Engineer: The target is an Hpt domain-containing protein from Erythrobacteraceae.

Target sequence: MRMLPRSLDTALATAVGPDPALHRELRDALLESVERQVDLLRQARGDAHWYTVSARIRGLAVSFMDEDLTTVADAALLSAPGEPVVIDELTRWIEQTREEPIPG

Starting binder: MSAVEEFKEIFSEYGDGVEEMVELYEKMYELDPELAEKNLILLKMIKKIKSKKRRKKAFKHFAKKVKKEVKELEEENQ

Backbone model:
Amino acid sequence: MRMLPRSLDTALATAVGPDPALHRELRDALLESVERQVDLLRQARGDAHWYTVSARIRGLAVSFMDEDLTTVADAALLSAPGEPVVIDELTRWIEQTREEPIPG
Amino acid sequence: MSAVEEFKEIFSEYGDGVEEMVELYEKMYELDPELAEKNLILLKMIKKIKSKKRRKKAFKHFAKKVKKEVKELEEENQ
């Protein structure tokens, strides 16, 4: 079953044109970047580090027009550093996005 | 390192027309810093594309996007 096109697909087409191979490569780069930032969140030792990394994740989410990731990143920015619910939600976003097929 | 310096570094290594693109990015940052930050993030992701051929195509399309966006911002501020 195919879901409605994500805003992510529109953001990719706007950024680099309609080439599906470029879309796949950019989506992979996004996933890698989010995974790295989530690892930094797990290791954060202070408030400034938590909020700096959370803001980076939000920047990634907004740049790729990913509403779900933006919502979780906003929750991270409003949470106490170390909040495990935020980490769990970010991990789930990564898993779901990695498994989702890209049309084309 | 500032956003402008990061933009310049990436375009110097992977893109074309560095001097023109840096001037355009400086204008974008001045007129709409939020859009400028979004574009820097996109540029960093384009840099990660493994295929040189596809990466070069992406940089060219991105450059055209930046040029169009700056033109629109300048018109809005007229």
């Amino acid at each position: 079953m195919r879901m409605l096109p994500r805003s992510l697909d529109t953001a990719l087409a706007t950024a680099v044109g309609p080439d599906p191979a470029l879309h796949r490569e950019l989506r992979d780069a996004l996933l890698e970047s989010v995974e790295r930032q989530v690892d930094l969140l797990r290791q954060a030792r202070g408030d400034a580090h938590w909020y700096t990394v959370s803001a980076r994740i939000r920047g990634l989410a907004v740049s790729f027009m990913d509403e779900d990731l933006t919502t979780v990143a906003d929750a991270a920015l409003l949470s106490a550093p170390g909040e495990p619910v935020v980490i769990d939600e970010l991990t789930r976003w990564i898993e779901q996005t990695r498994e989702e097929p890209i049309p084309g | 390192m500032s956003a402008v310096e990061e933009f310049k570094e990436i375009f110097s290594e992977y893109g074309d027309g560095v001097e023109e693109m840096v001037e355009l990015y400086e204008k974008m940052y001045e007129l709409d810093p939020e859009l400028a930050e979004k574009n820097l993030i996109l540029l960093k992701m384009i840099k990660k594309i493994k295929s040189k051929k596809r990466r070069k195509k992406a940089f060219k399309h991105f450059a055209k996007k930046v040029k169009k966006e700056v033109k629109e911002l300048e018109e809005e501020n007229q």

Analyst: All structures and binding changes here are computed predictions, not laboratory measurements.

Engineer: The first mutant has the binder edits Ile41Met and Ser51Lys. Ile41, in helix 3, rests on the target's Gly59, Leu60 and Ser63, and the backbone of loop residue Ser51 hydrogen-bonds to target Glu25. What happens?

Analyst: It ranks lower than the start. Met41 keeps Leu60 and Ser63 but loses Gly59, and binder positions 50 and 51 lose their backbone bonds to Glu25. Either the poorer packing or a loosened loop could be responsible.

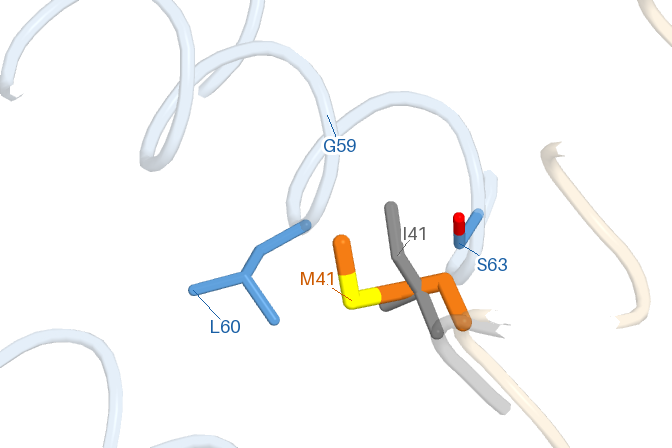
Ile41Met near target Gly59, Leu60 and Ser63, with the old side chain gray, the new one orange and target residues blue. The close-ups each come from a single predicted structure, whose polar contacts are dashed; the text counts only contacts that most of the models share.

Engineer: What about Arg54Leu and Ala58Val, in helix 4? Arg54 touches target Ala21 and Leu22 and forms a salt bridge with Glu25. Ala58 meets target Val16 and Leu22.

Analyst: Computed binding goes down sharply, and no reliable complex emerges. Leucine cannot form the salt bridge and valine may crowd a tight spot, but their effects can't be separated.

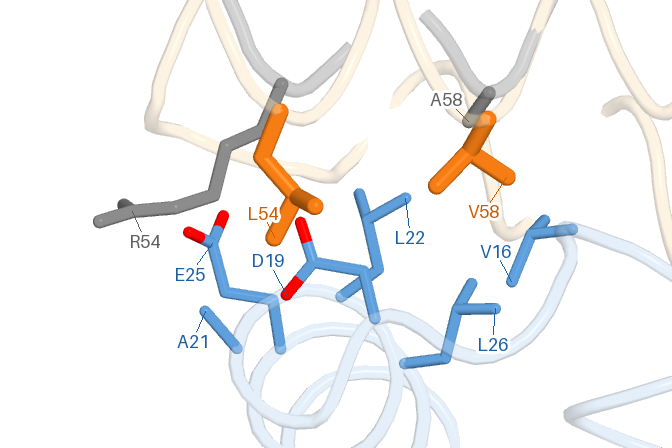
Arg54Leu and Ala58Val laid onto the earlier pose, near target Val16, Leu22 and Glu25.

Engineer: And Ile41Tyr with Ile46Leu, in helix 3? Ile41 covers target Gly59, Leu60 and Ser63, while Ile46 touches target Val16.

Analyst: The mutant ranks worse. Its placement is uncertain, so it is only a guess that tyrosine is too bulky or leucine branches in an unsuitable place.

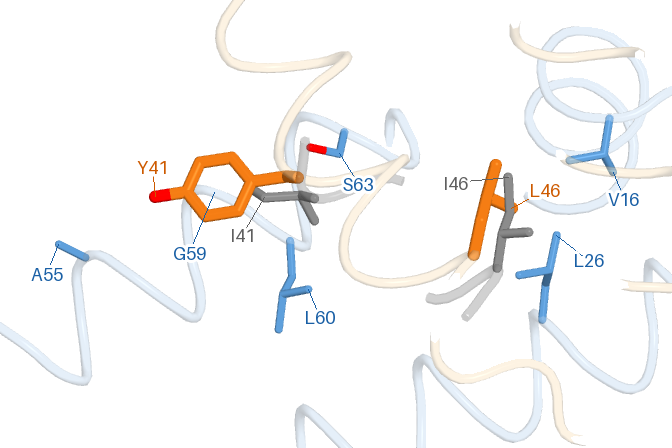
Ile41Tyr and Ile46Leu with target Val16, Gly59, Leu60 and Ser63.

Engineer: Next come Ser51Glu and His61Arg. Ser51 has its backbone bond to target Glu25, and His61, in helix 4, lies against target Val16 and Gly17.

Analyst: The pair is predicted to impair binding. Arg61 hydrogen-bonds to Val16's backbone and reaches target Leu22, but Glu51 puts a negative charge beside Glu25. Binder Leu42, Ile46 and Lys50 also lose contacts. Repulsion at the loop may outweigh what arginine adds.

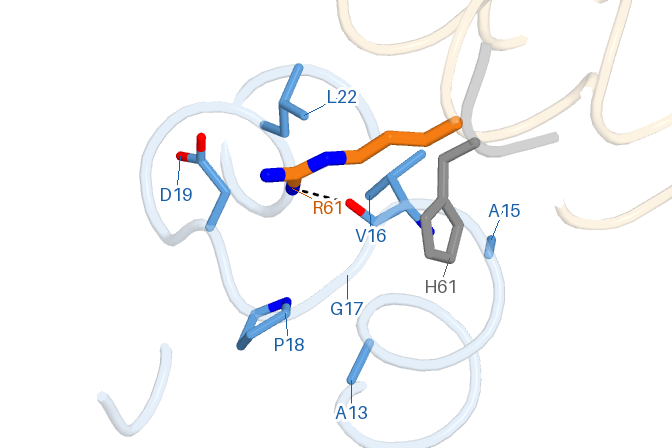
His61Arg beside target Val16, Gly17 and Leu22.

Engineer: How do Ala58Phe and Phe62Val fare in helix 4? Ala58 sits on target Val16 and Leu22, and Phe62 only grazes target Ala15.

Analyst: They rank far lower, with no dependable binding geometry. As with valine earlier, position 58 may lack room for a larger residue, though neither edit appears alone.

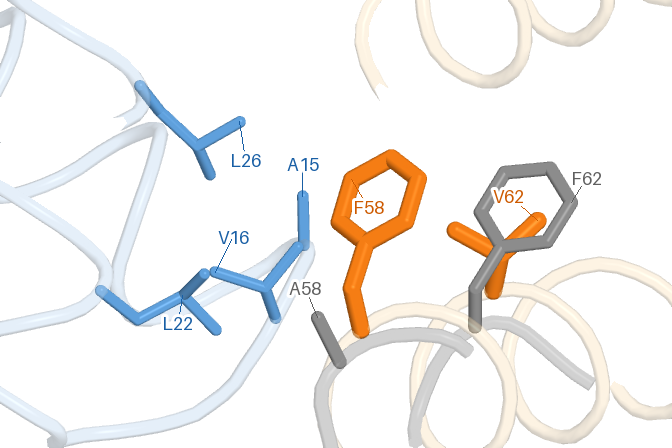
Ala58Phe and Phe62Val near target Ala15, Val16 and Leu22.

Engineer: Then Met45Ile with Phe62His? Met45, in helix 3, contacts target Ala29, Ser33, Leu60 and Phe64. Phe62 has that faint touch on Ala15.

Analyst: Computed binding goes up greatly, making this the running best. Ile45 gives up Ser33, keeps the others and adds target Leu26 and Leu30, while His62 still only grazes Ala15. The branched side chain probably fits this hydrophobic patch well enough to offset contacts lost by binder Leu42, Lys48 and Lys50.

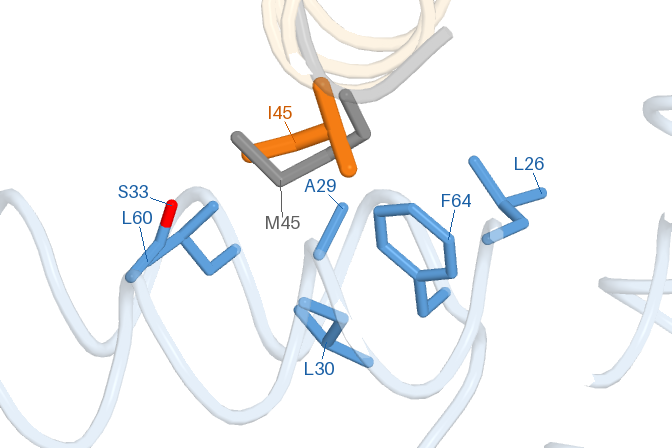
Met45Ile among target Leu26, Ala29, Leu30, Leu60 and Phe64.

Engineer: On that design, what do Lys38Leu and Lys57Arg do? Lys38, in helix 3, touches target Val62 and Ser63, with a backbone bond to the latter. Lys57, in helix 4, forms a salt bridge with target Asp19 and leans on Leu22.

Analyst: They rank much worse. The binder can't be placed with confidence, so contacts don't reveal which edit is at fault.

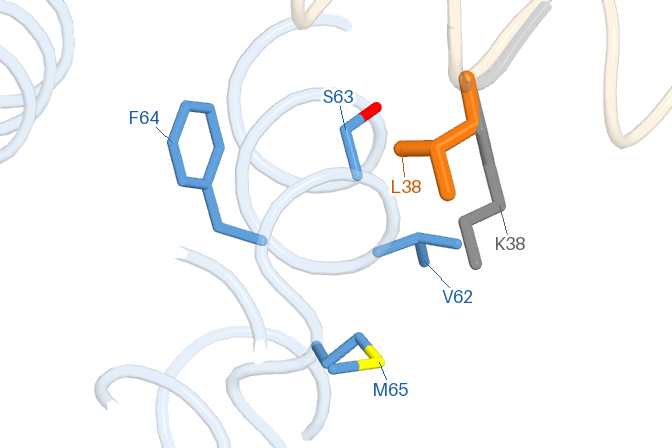
Lys38Leu laid onto the earlier pose, near target Val62 and Ser63.

Engineer: What about Ile49Pro and His61Asn? Loop residue Ile49 rests on target Glu25 and Leu26. His61 touches target Val16 and Gly17, and now bonds to the backbones of Ala15 and Gly17.

Analyst: Computed binding drops steeply, leaving no trustworthy complex. Proline may distort the loop while removing hydrophobic contact.

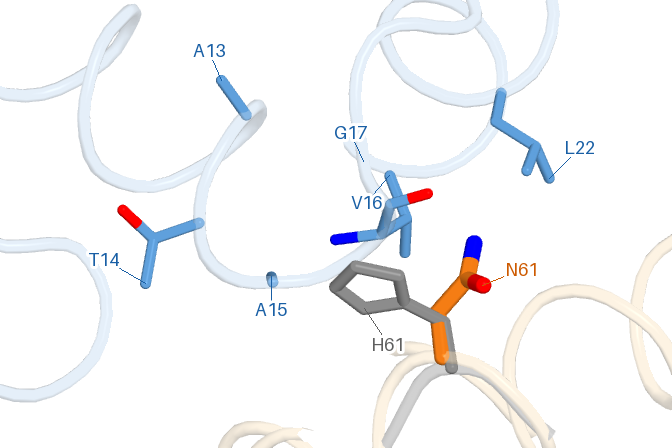
His61Asn laid onto the earlier pose, near target Ala15, Val16 and Gly17.

Engineer: Suppose that same His61Asn comes with Ser51His instead. Ser51 hardly reaches target Glu25 in the running best.

Analyst: It ranks about level and isn't kept. His51 stays marginal, and Asn61 touches target Val16 and bonds to its backbone. Asparagine seems tolerated, which points to proline as the previous mutant's problem.

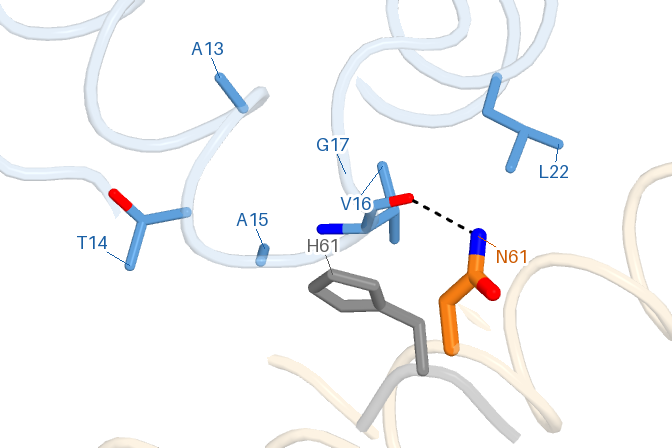
His61Asn beside target Ala15, Val16 and Gly17.

Engineer: And Lys50Pro with Lys57Arg? Lys50, in the loop, skims target Glu25 and Glu32, while Lys57 holds target Asp19 and Leu22.

Analyst: This mutant ranks lower. Pro50 settles against Glu25, and Arg57 keeps the salt bridge but loses Leu22. That lost packing or a stiffer loop could explain it.

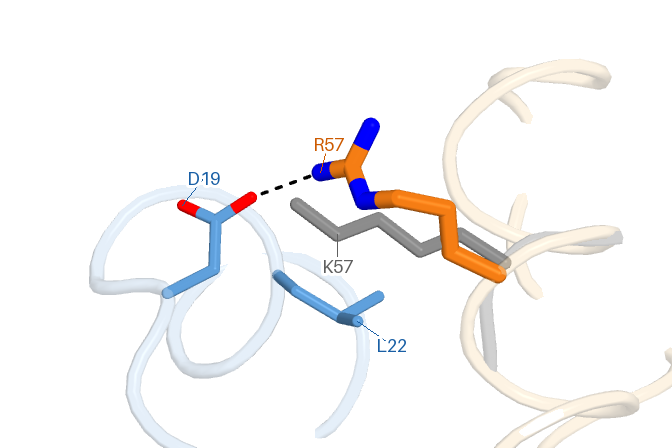
Lys57Arg with target Asp19 and Leu22.

Engineer: How about Lys38Tyr and Ile41Ser? Lys38 meets target Val62 and Ser63, and Ile41 meets target Gly59, Leu60 and Ser63.

Analyst: They are predicted to impair binding severely, and the arrangement becomes uncertain. Serine probably offers too little nonpolar surface, and tyrosine may fit poorly too.

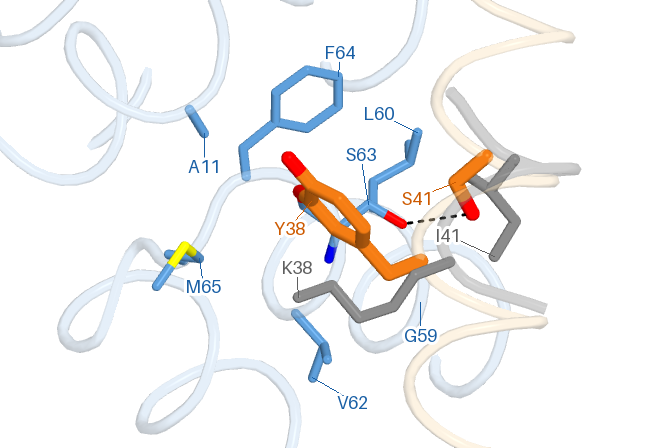
Lys38Tyr and Ile41Ser near target Gly59, Leu60, Val62 and Ser63.

Engineer: His62Phe alone restores the starting residue, where histidine just brushes target Ala15. Does it matter?

Analyst: It ranks higher and becomes the running best. Phe62 also just brushes Ala15, and binder His61 loses its bond to that residue's backbone, so contacts don't explain the gain. It does suggest that Met45Ile drove the earlier improvement.

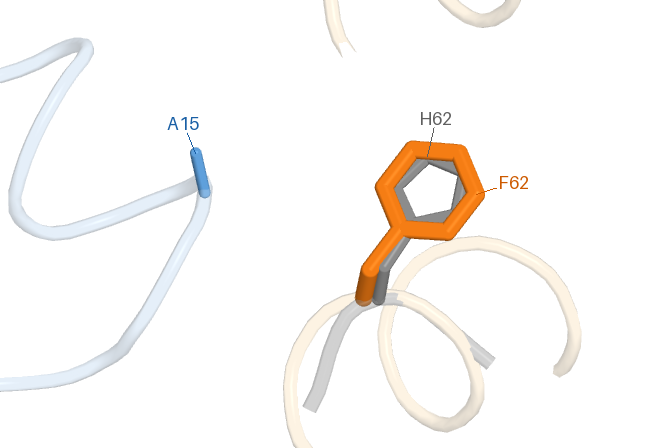
His62Phe beside target Ala15.

Engineer: Next are Leu42Ile and Ile45Leu, in helix 3. Leu42 touches target Ala15 and Phe64, and Ile45 sits among target Leu26, Ala29, Leu30, Leu60 and Phe64.

Analyst: Computed binding goes down. Ile42 loses Ala15, Leu45 loses Leu26 and Leu60, and binder Lys38 and Ile49 shed contacts too. Leucine and isoleucine are isomers, so shape appears to matter here beyond hydrophobicity.

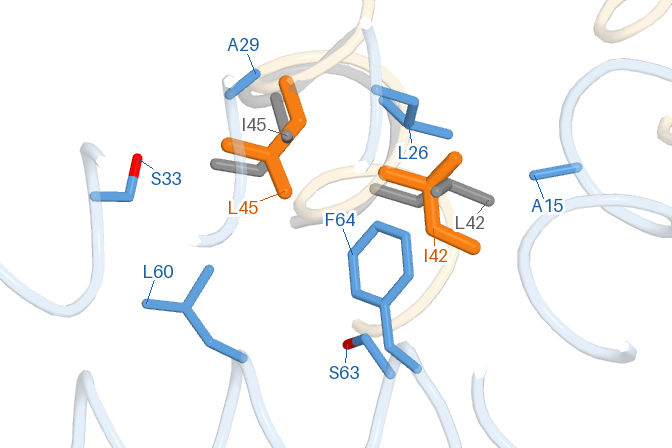
Leu42Ile and Ile45Leu with target Ala15, Leu26, Leu60 and Phe64.

Engineer: What of Ile46Phe and Lys65Val? Ile46 contacts target Val16, and Lys65, in helix 4, lies on target Thr14.

Analyst: The mutant ranks far worse. Phe46 adds target Leu26, but Val65 scarcely reaches Thr14. Binder Lys38 loses Val62 and its bond to Ser63, and binder Leu42 trades Ala15 for Ser63. The ring may be nudging helix 3 out of place.

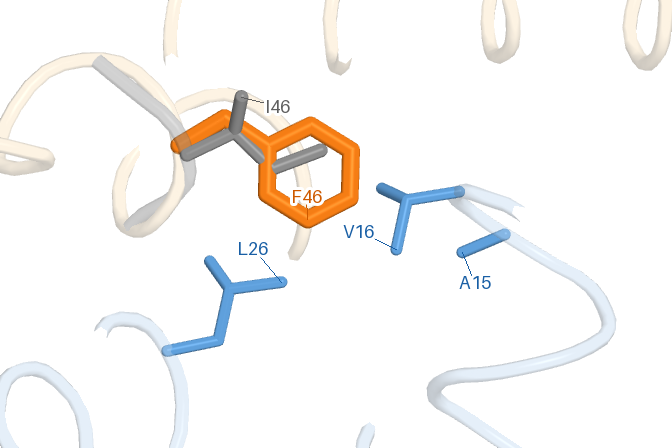
Ile46Phe near target Ala15, Val16 and Leu26.

Engineer: And His61Gln with Ala63Gly? His61 touches target Val16 and Gly17. Ala63, also in helix 4, has no consistent target contact.

Analyst: Together they are predicted to improve binding, and both carry forward. Gln61 touches only Val16, and Gly63 still makes no lasting contact, so the interface offers no clear explanation.

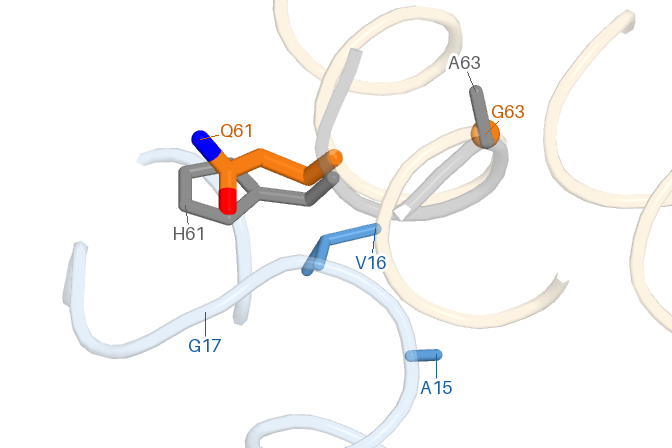
His61Gln and Ala63Gly with target Ala15, Val16 and Gly17.

Engineer: What follows from Lys38Glu and Arg54Lys? Lys38 lies against target Val62 and Ser63. Arg54 touches target Ala21 and Leu22 and pairs with Glu25.

Analyst: A lower ranking. Glu38 keeps the backbone bond to Ser63 but no longer packs there. Lys54 loses Ala21 and the salt bridge, and binder Ser51 loses its backbone bond to Glu25. Positive charge alone may not replace arginine's reach and hydrogen bonding.

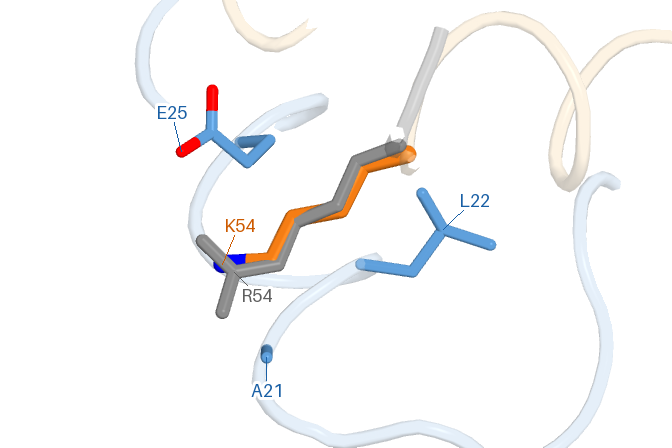
Arg54Lys beside target Ala21, Leu22 and Glu25.

Engineer: How about Lys48Arg and Lys57Phe? Lys48, in helix 3, sits near the target's similarly charged Arg36. Lys57 pairs with target Asp19 and touches Leu22.

Analyst: Computed binding falls a long way, with no credible placement. Phenylalanine cannot form a salt bridge with Asp19, which is a plausible cause.

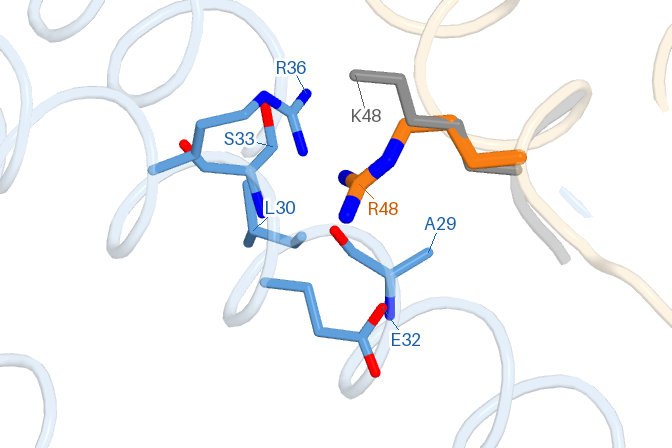
Lys48Arg laid onto the earlier pose, near target Glu32, Ser33 and Arg36.

Engineer: And Lys48Arg alone, next to that same Arg36?

Analyst: The ranking is essentially unchanged, so lysine stays. Arg48 touches Arg36, with the like charges still close, and binder Ser51 loses its bond to target Glu25. This implicates Lys57Phe in the previous drop.

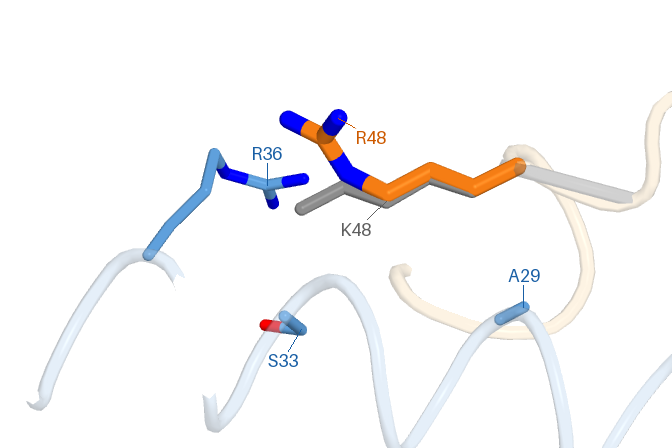
Lys48Arg with target Ala29, Ser33 and Arg36.

Engineer: What about Leu42Gln and Ile49Phe? Leu42 rests on target Ala15 and Phe64, and Ile49 on target Glu25 and Leu26.

Analyst: This mutant ranks better and becomes the running best. Gln42 loses Ala15 but keeps Phe64 and hydrogen-bonds to target Ser63's backbone. Phe49 keeps its partners and adds target Leu22. Binder Lys50 regains its backbone bond to Glu25, and Phe62 settles onto Ala15. The new polar bond and the ring's wider coverage may both help.

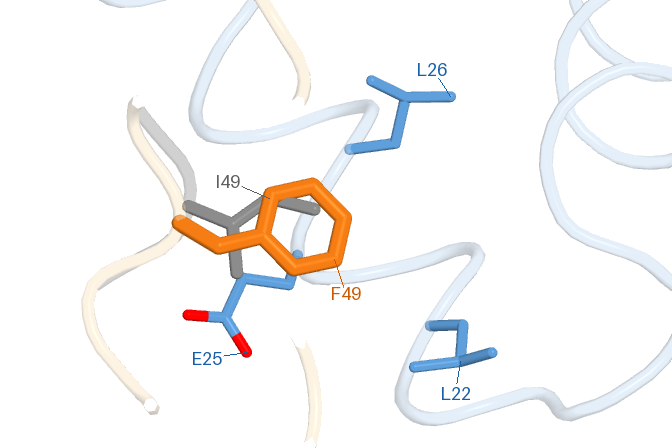
Ile49Phe against target Leu22, Glu25 and Leu26.

Engineer: Which design is best overall?

Analyst: That one, carrying Leu42Gln, Met45Ile, Ile49Phe, His61Gln and Ala63Gly. It ranks far higher than the start, and its interface is confidently predicted.

Final binder: MSAVEEFKEIFSEYGDGVEEMVELYEKMYELDPELAEKNLIQLKIIKKFKSKKRRKKAFKQFGKKVKKEVKELEEENQ

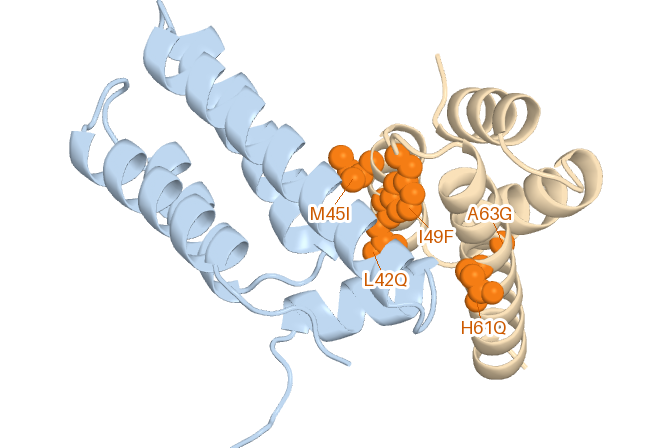
The final complex, with the target pale blue, the binder pale orange and side chains that differ from the start as orange spheres.

Engineer: So what does this target want from a binder?

Analyst: The predictions favor closely fitted hydrophobic residues on binder helix 3: isoleucine at 45 for the target's patch around Leu26, Leu30, Leu60 and Phe64, flanked by Ile41 and Ile46. They also favor a hydrogen-bonding glutamine at 42 together with an aromatic ring at 49, and keeping Lys38.

On helix 4, they favor Arg54 and Lys57 opposite target Glu25 and Asp19, a small alanine at 58, phenylalanine over histidine at 62, and Gln61 paired with Gly63.

They argue against losing those salt bridges, adding bulk at 41, 46 or 58, putting proline in the loop, or placing an acid beside target Glu25. Those warnings come from paired edits, so the blame on any one position remains an inference.